Target, acyl carrier protein phosphodiesterase: MNFLAHLHIAHHCQSSLLGNLLGDFVKGDPTEQYPQSLVQGIRLHRWVDAYTDSHPVMKAAKSLFPSQQQRFAPIALDLFWDHCLVNTWSNWHAEPLGQFLTHAQQGIAEESTSALPERFVRVNRAMWQGEWLASYAELANIRYALSKMAQRSPRMQPLAYSAQGLEDNYTELQALFAVLYPDVLEKAKRRSL

Starting nanobody, numbered sequentially along its chain: QVQLVETGGGLVQPGGSLRLSCAASGFTSRIILMGWARQVPGKGLEWVSYIFESGKILYQDSVKGRFTISRDNAKSTVYLQMNSLKPEDTAVYYCATLERDPSGNPQKLSWGQGTQVTVSS

All structures and changes in binding described here are computed predictions, not measurements.

## Design 1

How does the starting nanobody respond to F52Y/S54G/K108R?

Prediction: The modelled interface deteriorates sharply. Originally, Phe52 in CDR2 rests against the target's Glu172, Ala175 and Leu176, Ser54 hydrogen-bonds to that glutamate, and Lys108 in CDR3 contacts target Asn91 and Trp92. The variant cannot be placed reliably, and no single mutation can be blamed. The starting nanobody remains the working design.

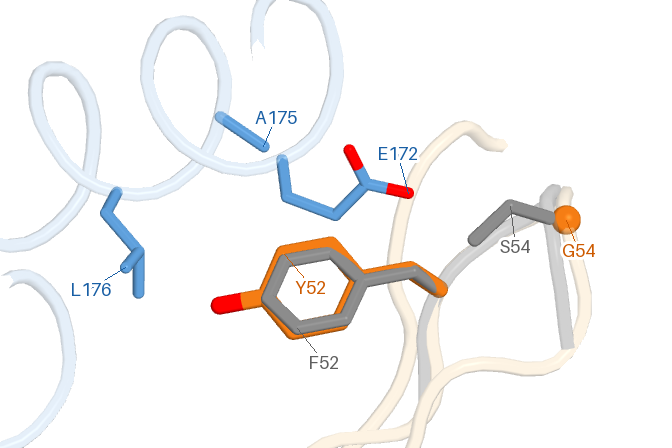
F52Y/S54G overlaid on the starting pose, with old side chains gray, new ones orange, and target Glu172, Ala175 and Leu176 blue. Dashes in these pictures mark polar contacts in a single prediction; only those that persist from model to model count as bonds in the text.

## Design 2

What does K56P do in CDR2?

Prediction: It is strongly disfavored by the calculation. The binder's Lys56 forms a salt bridge with target Glu172 and a hydrogen bond with target Asn169. Proline's side chain can make neither, and its ring may distort the loop, although no dependable pose emerges to show this.

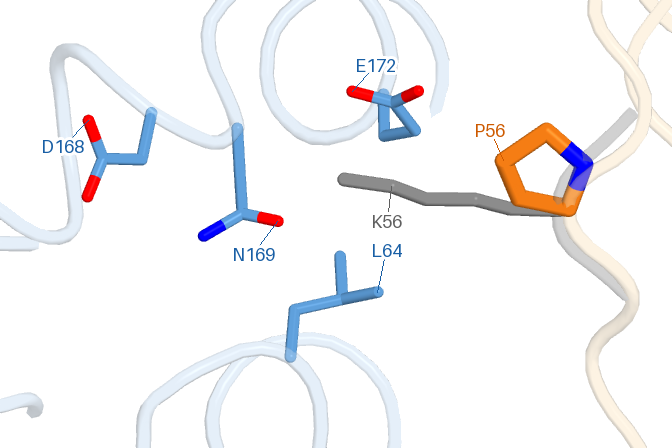
K56P overlaid on the starting pose near target Asp168, Asn169 and Glu172.

## Design 3

How does an aromatic ring fare at the same position, in K56Y?

Prediction: The modelled interaction gets much weaker. Tyr56 lies against target Ala60 instead of Asn169 and Glu172. The binder shifts, losing contacts that include the salt bridge from its Asp61 to target Lys59. The bulky ring may be hard to accommodate here.

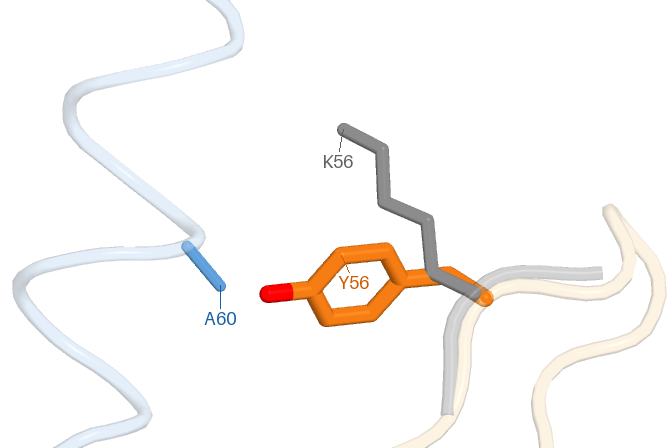
K56Y beside target Ala60, with the old binder overlaid on the new pose.

## Design 4

What follows from Y50R/L58P in CDR2?

Prediction: The calculation heavily disfavors the pair. In the working design, Tyr50 meets target Leu176, and Leu58 meets target Ala60 and Leu64. A charge beside this nonpolar patch and a proline in the backbone could each be costly, but the variant's placement is too uncertain to say.

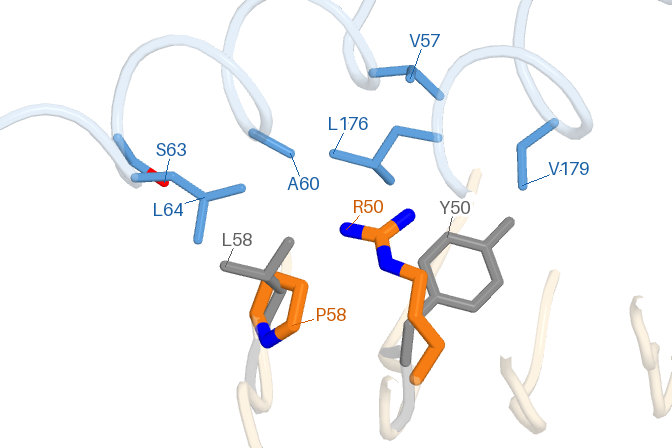
Y50R/L58P overlaid on the starting pose near target Ala60, Leu64 and Leu176.

## Design 5

What is the effect of K56P/N105D/L109M?

Prediction: The modelled interface deteriorates greatly. In a shifted pose, Pro56 only grazes target Glu172. In CDR3, Asp105 loses the asparagine's hydrogen bond to the backbone of target Asn87, and Met109 meets target Ala178 rather than Val179. K56P is damaging alone and may be enough to explain this.

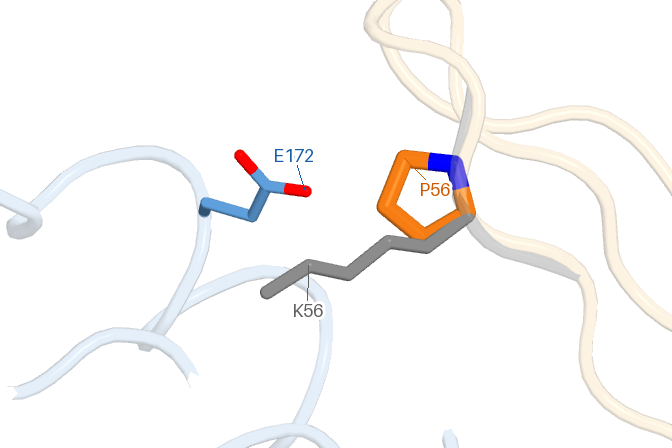
K56P beside target Glu172, with the old binder overlaid on the new pose.

## Design 6

How does Y50R/N105D/L109I compare with the working design?

Prediction: The modelled interaction gets far weaker, with no reliable pose. The original residues contact target Leu176, Asn87 and Val179, respectively. Arginine adds charge near a hydrophobic surface, and aspartate lacks asparagine's hydrogen-bond donor, but neither effect is tested alone.

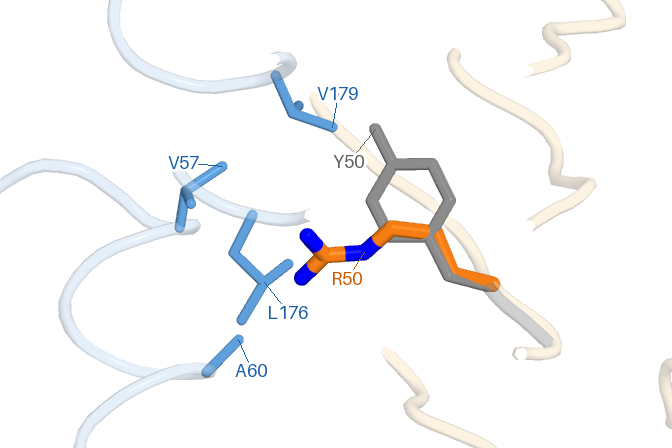
Y50R overlaid on the starting pose near target Val57, Ala60, Leu176 and Val179.

## Design 7

What happens with N105S/P106Q in CDR3?

Prediction: The modelled interface is essentially unchanged in quality. Ser105 loses the hydrogen bond to target Asn87. Gln106 hydrogen-bonds to target Ser90, replacing proline's contacts with target Asn91 and Gln174. Gains and losses may roughly cancel, and the mutations are not kept.

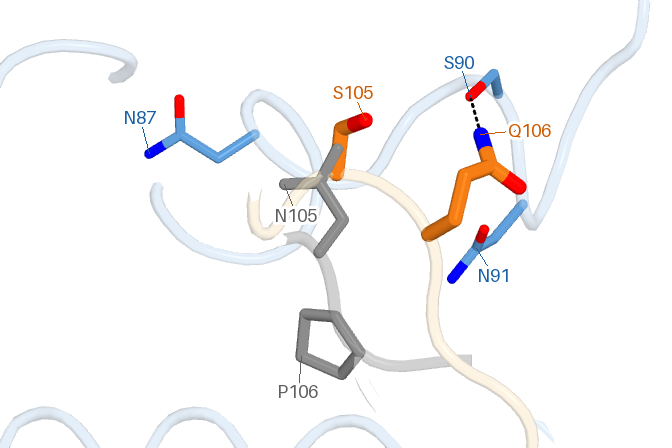
N105S/P106Q near target Asn87, Ser90 and Asn91, with the old binder overlaid on the new pose.

## Design 8

How does L33G/L58F/Q107N, one mutation in each CDR, turn out?

Prediction: This set is strongly disfavored by the calculation. Beforehand, Leu33 touches target Ala175, Leu58 sits against target Ala60 and Leu64, and Gln107 hardly reaches the target. Phenylalanine might crowd its site or glycine loosen CDR1, but without a trustworthy pose the cause stays open.

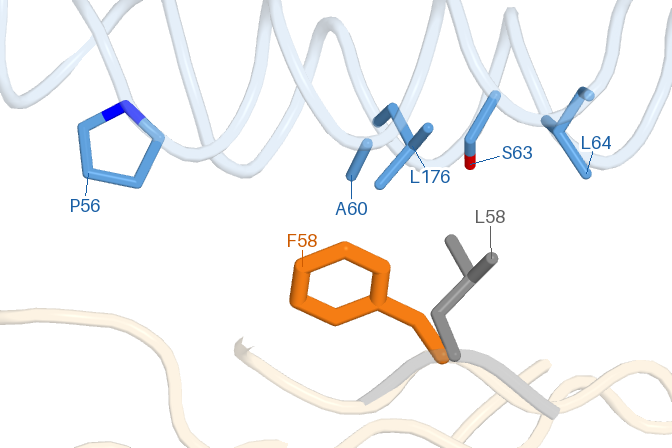
L58F overlaid on the starting pose near target Ala60, Leu64 and Leu176.

## Design 9

What comes of L33A/Y50R/L109F?

Prediction: The modelled interface deteriorates severely, and the binder's position becomes uncertain. The replaced residues lie against Ala175, Leu176 and Val179 on one target helix. Every design containing Y50R fares badly, which suggests that this nonpolar stretch resists charge, though other mutations always accompany it.

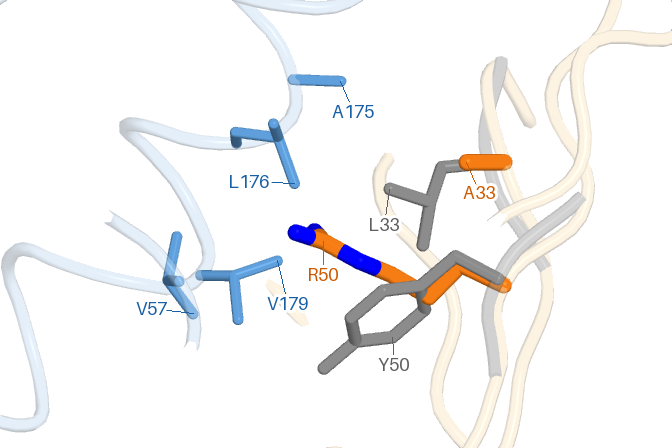
L33A/Y50R overlaid on the starting pose near target Ala175, Leu176 and Val179.

## Design 10

What does L33P do in CDR1?

Prediction: The modelled interaction gets stronger, and L33P joins the working design. Pro33 gives up leucine's contact with target Ala175 and makes no lasting one itself. In CDR3, however, Arg100 gains a hydrogen bond to the backbone of target Thr171, and Pro106 reaches target Thr88. The benefit therefore seems indirect, perhaps arising from how the loops settle together.

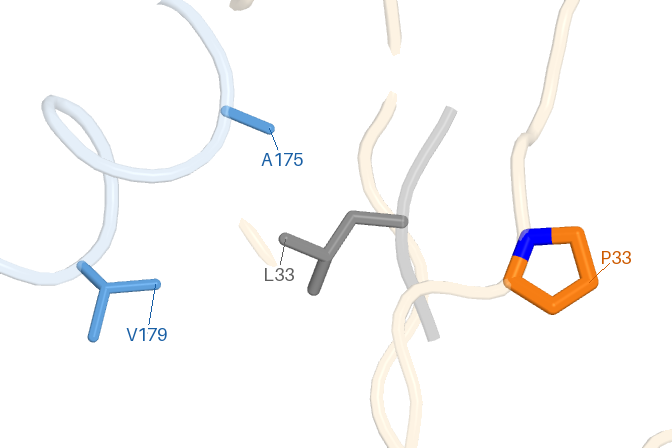
L33P with target Ala175 and Val179.

## Design 11

With Pro33 in place, how does S54P/L109V fare?

Prediction: The calculation disfavors it by a wide margin. Pro54 cannot keep serine's hydrogen bond to target Glu172, and Val109 meets target Ala178 instead of Val179. As the binder shifts, its Phe52, Leu58 and Leu98 each lose nonpolar packing. Either mutation could be responsible.

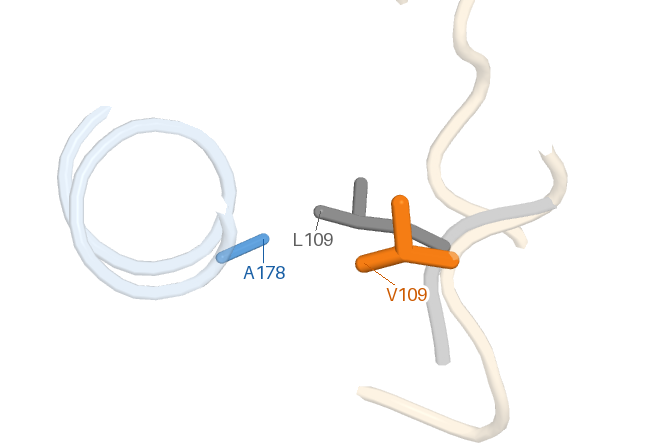
L109V beside target Ala178, with the old binder overlaid on the new pose.

## Design 12

What results from F52D/L98V?

Prediction: The modelled interaction gets much weaker. Asp52 loses phenylalanine's hold on target Glu172, Ala175 and Leu176. The binder adopts a different pose, with CDR3 residue 98 moving from target Ala175 to His55. Aspartate plausibly suits neither the glutamate nor its nonpolar neighbors, though L98V may contribute.

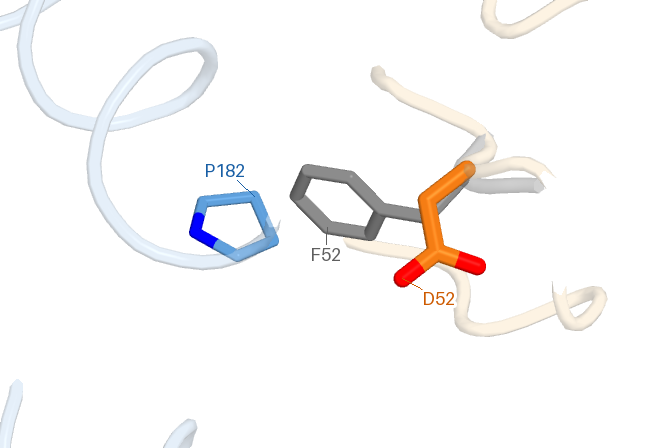
F52D with target Pro182, with the old binder overlaid on the new pose.

## Design 13

How does CDR2 respond to F52L/K56L?

Prediction: The modelled interface improves, and the working design takes both mutations. Leu52 keeps contact with target Glu172 and Leu176 but leaves Ala175. Leu56 trades lysine's polar bonds to target Asp168, Asn169 and Glu172 for contact with Ala60. The pose shifts, bringing the binder's framework Trp47 against target His55 and Pro56.

The salt bridge is evidently dispensable here. Tyr56 also reaches target Ala60 in design 3, so that contact alone cannot explain the gain; leucine's smaller size or its pairing with Leu52 may matter.

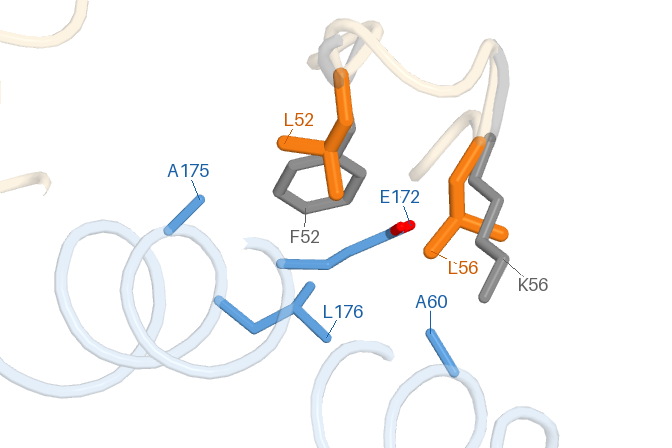
F52L/K56L near target Ala60, Glu172 and Leu176, with the old binder overlaid on the new pose.

## Design 14

What is the effect of K108I in CDR3?

Prediction: The modelled interaction gets weaker, so the working design stands. Lys108 lies along target Asn91 and Trp92, whereas the shorter, branched isoleucine finds no stable partner. Elsewhere, the binder's Trp47 gains contact with target Val179 but loses a hydrogen bond to target Asp183. In this setting, the new packing apparently fails to cover the losses.

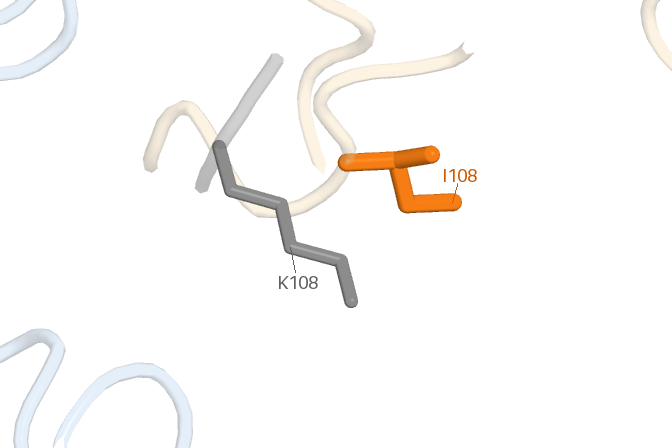
K108I, with the old binder overlaid on the new pose and no target residue near enough to draw.

## Design 15

What happens with P33A/P106V/K108I?

Prediction: The combination is favored by the calculation and becomes the working design. Ala33, like proline, has no persistent target contact. Val106 keeps target Gln174 and Ala175 but leaves Thr171, which the binder's Ile32 now meets. Ile108 gives up target Asn91 and Trp92 and only brushes Ala178.

Since K108I alone is disfavored, the gain presumably comes from one or both of the other mutations, or from their interplay with it. The contacts do not settle which.

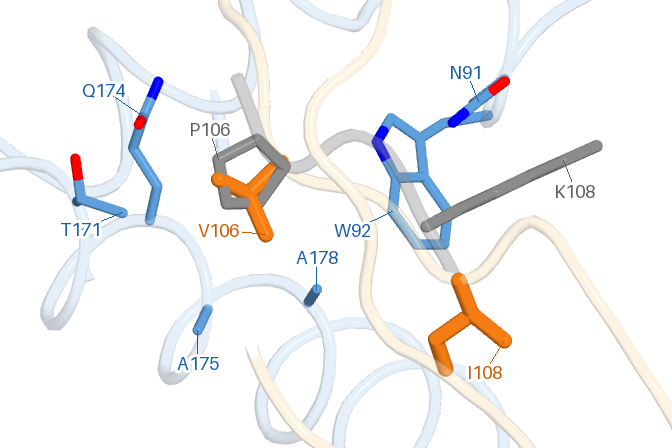
P106V/K108I with target Asn91, Trp92, Thr171, Gln174, Ala175 and Ala178.

## Design 16

How does Y50F/R100H compare with the working design?

Prediction: The modelled interaction stays about as strong, and neither mutation is kept. Phe50 touches target Val179 just as tyrosine does, suggesting that the ring matters more than the hydroxyl. His100 loses arginine's hydrogen bond to target Thr171 at little apparent cost.

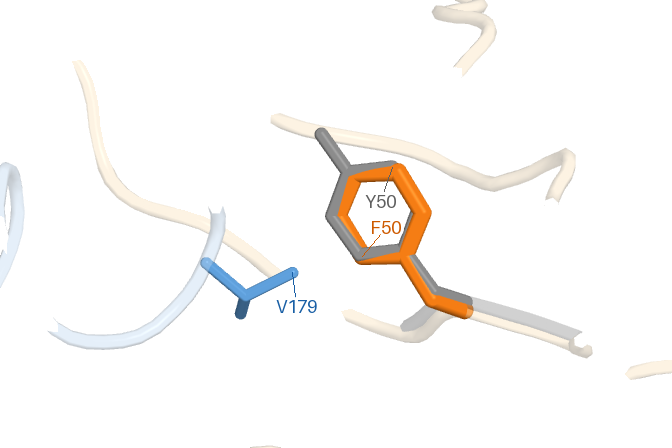
Y50F with target Val179.

## Design 17

What does L98I/R100Q/N105L do in CDR3?

Prediction: The calculation has no real preference, so the working design is retained. Ile98 preserves the packing against target Ala175 and Ala178. Gln100 loses the hydrogen bond to target Thr171, while Leu105 stays against target Asn87 and Thr88 without asparagine's hydrogen bond. Packing may count for more here than these polar bonds.

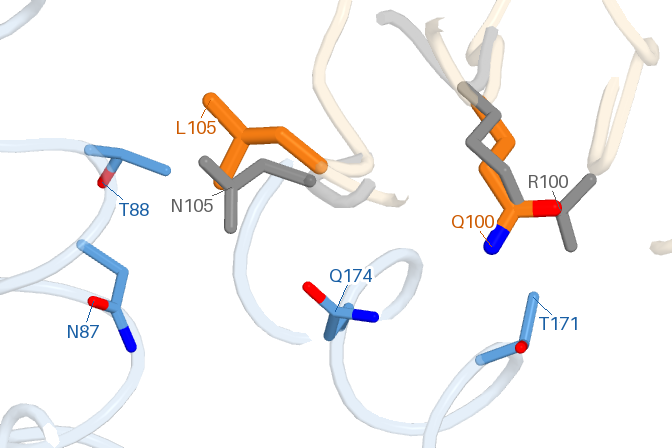
R100Q/N105L with target Asn87, Thr88, Thr171 and Gln174.

## What the target wants

Design 15 is the best overall. It carries L33A/F52L/K56L/P106V/K108I relative to the start, and its modelled interaction is far stronger, with a confidently predicted interface.

Final sequence: QVQLVETGGGLVQPGGSLRLSCAASGFTSRIIAMGWARQVPGKGLEWVSYILESGLILYQDSVKGRFTISRDNAKSTVYLQMNSLKPEDTAVYYCATLERDPSGNVQILSWGQGTQVTVSS

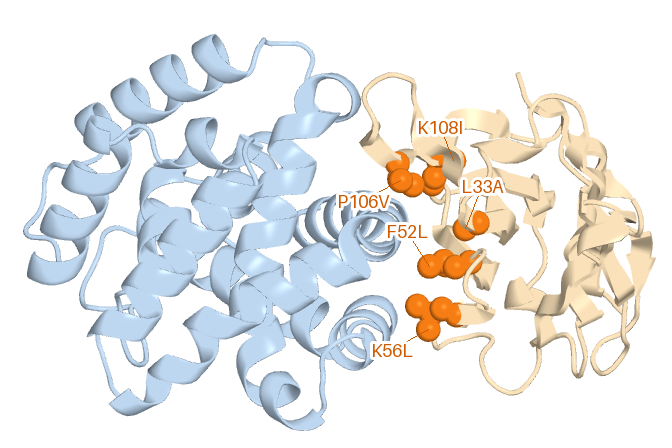
The final complex, with the target pale blue, the binder pale orange and side chains that differ from the start as orange spheres.

The predictions favor a largely nonpolar binder surface laid across the target's helices. Framework Trp47 covers target His55, Pro56, Val179 and Asp183, and an aromatic ring at binder position 50 also meets Val179. Leucines at binder positions 52, 56 and 58 together cover target Val57, Ala60, Glu172, Leu176 and Val179, while the small, polar Ser54 hydrogen-bonds to that glutamate.

In CDR3, the modelled interface suits leucine or isoleucine at 98, against target Ala175 and Ala178, and valine at 106, against target Gln174 and Ala175. Binder positions 100 and 105 appear tolerant of substitution. The favored designs have proline or alanine at CDR1 position 33, which needs no direct contact.

The calculations argue against proline or tyrosine at binder position 56, and against K108I on its own. Less certainly, because these appear only alongside other mutations, they disfavor proline at 54 or 58 and the charged Arg50 or Asp52 facing the target's nonpolar patch.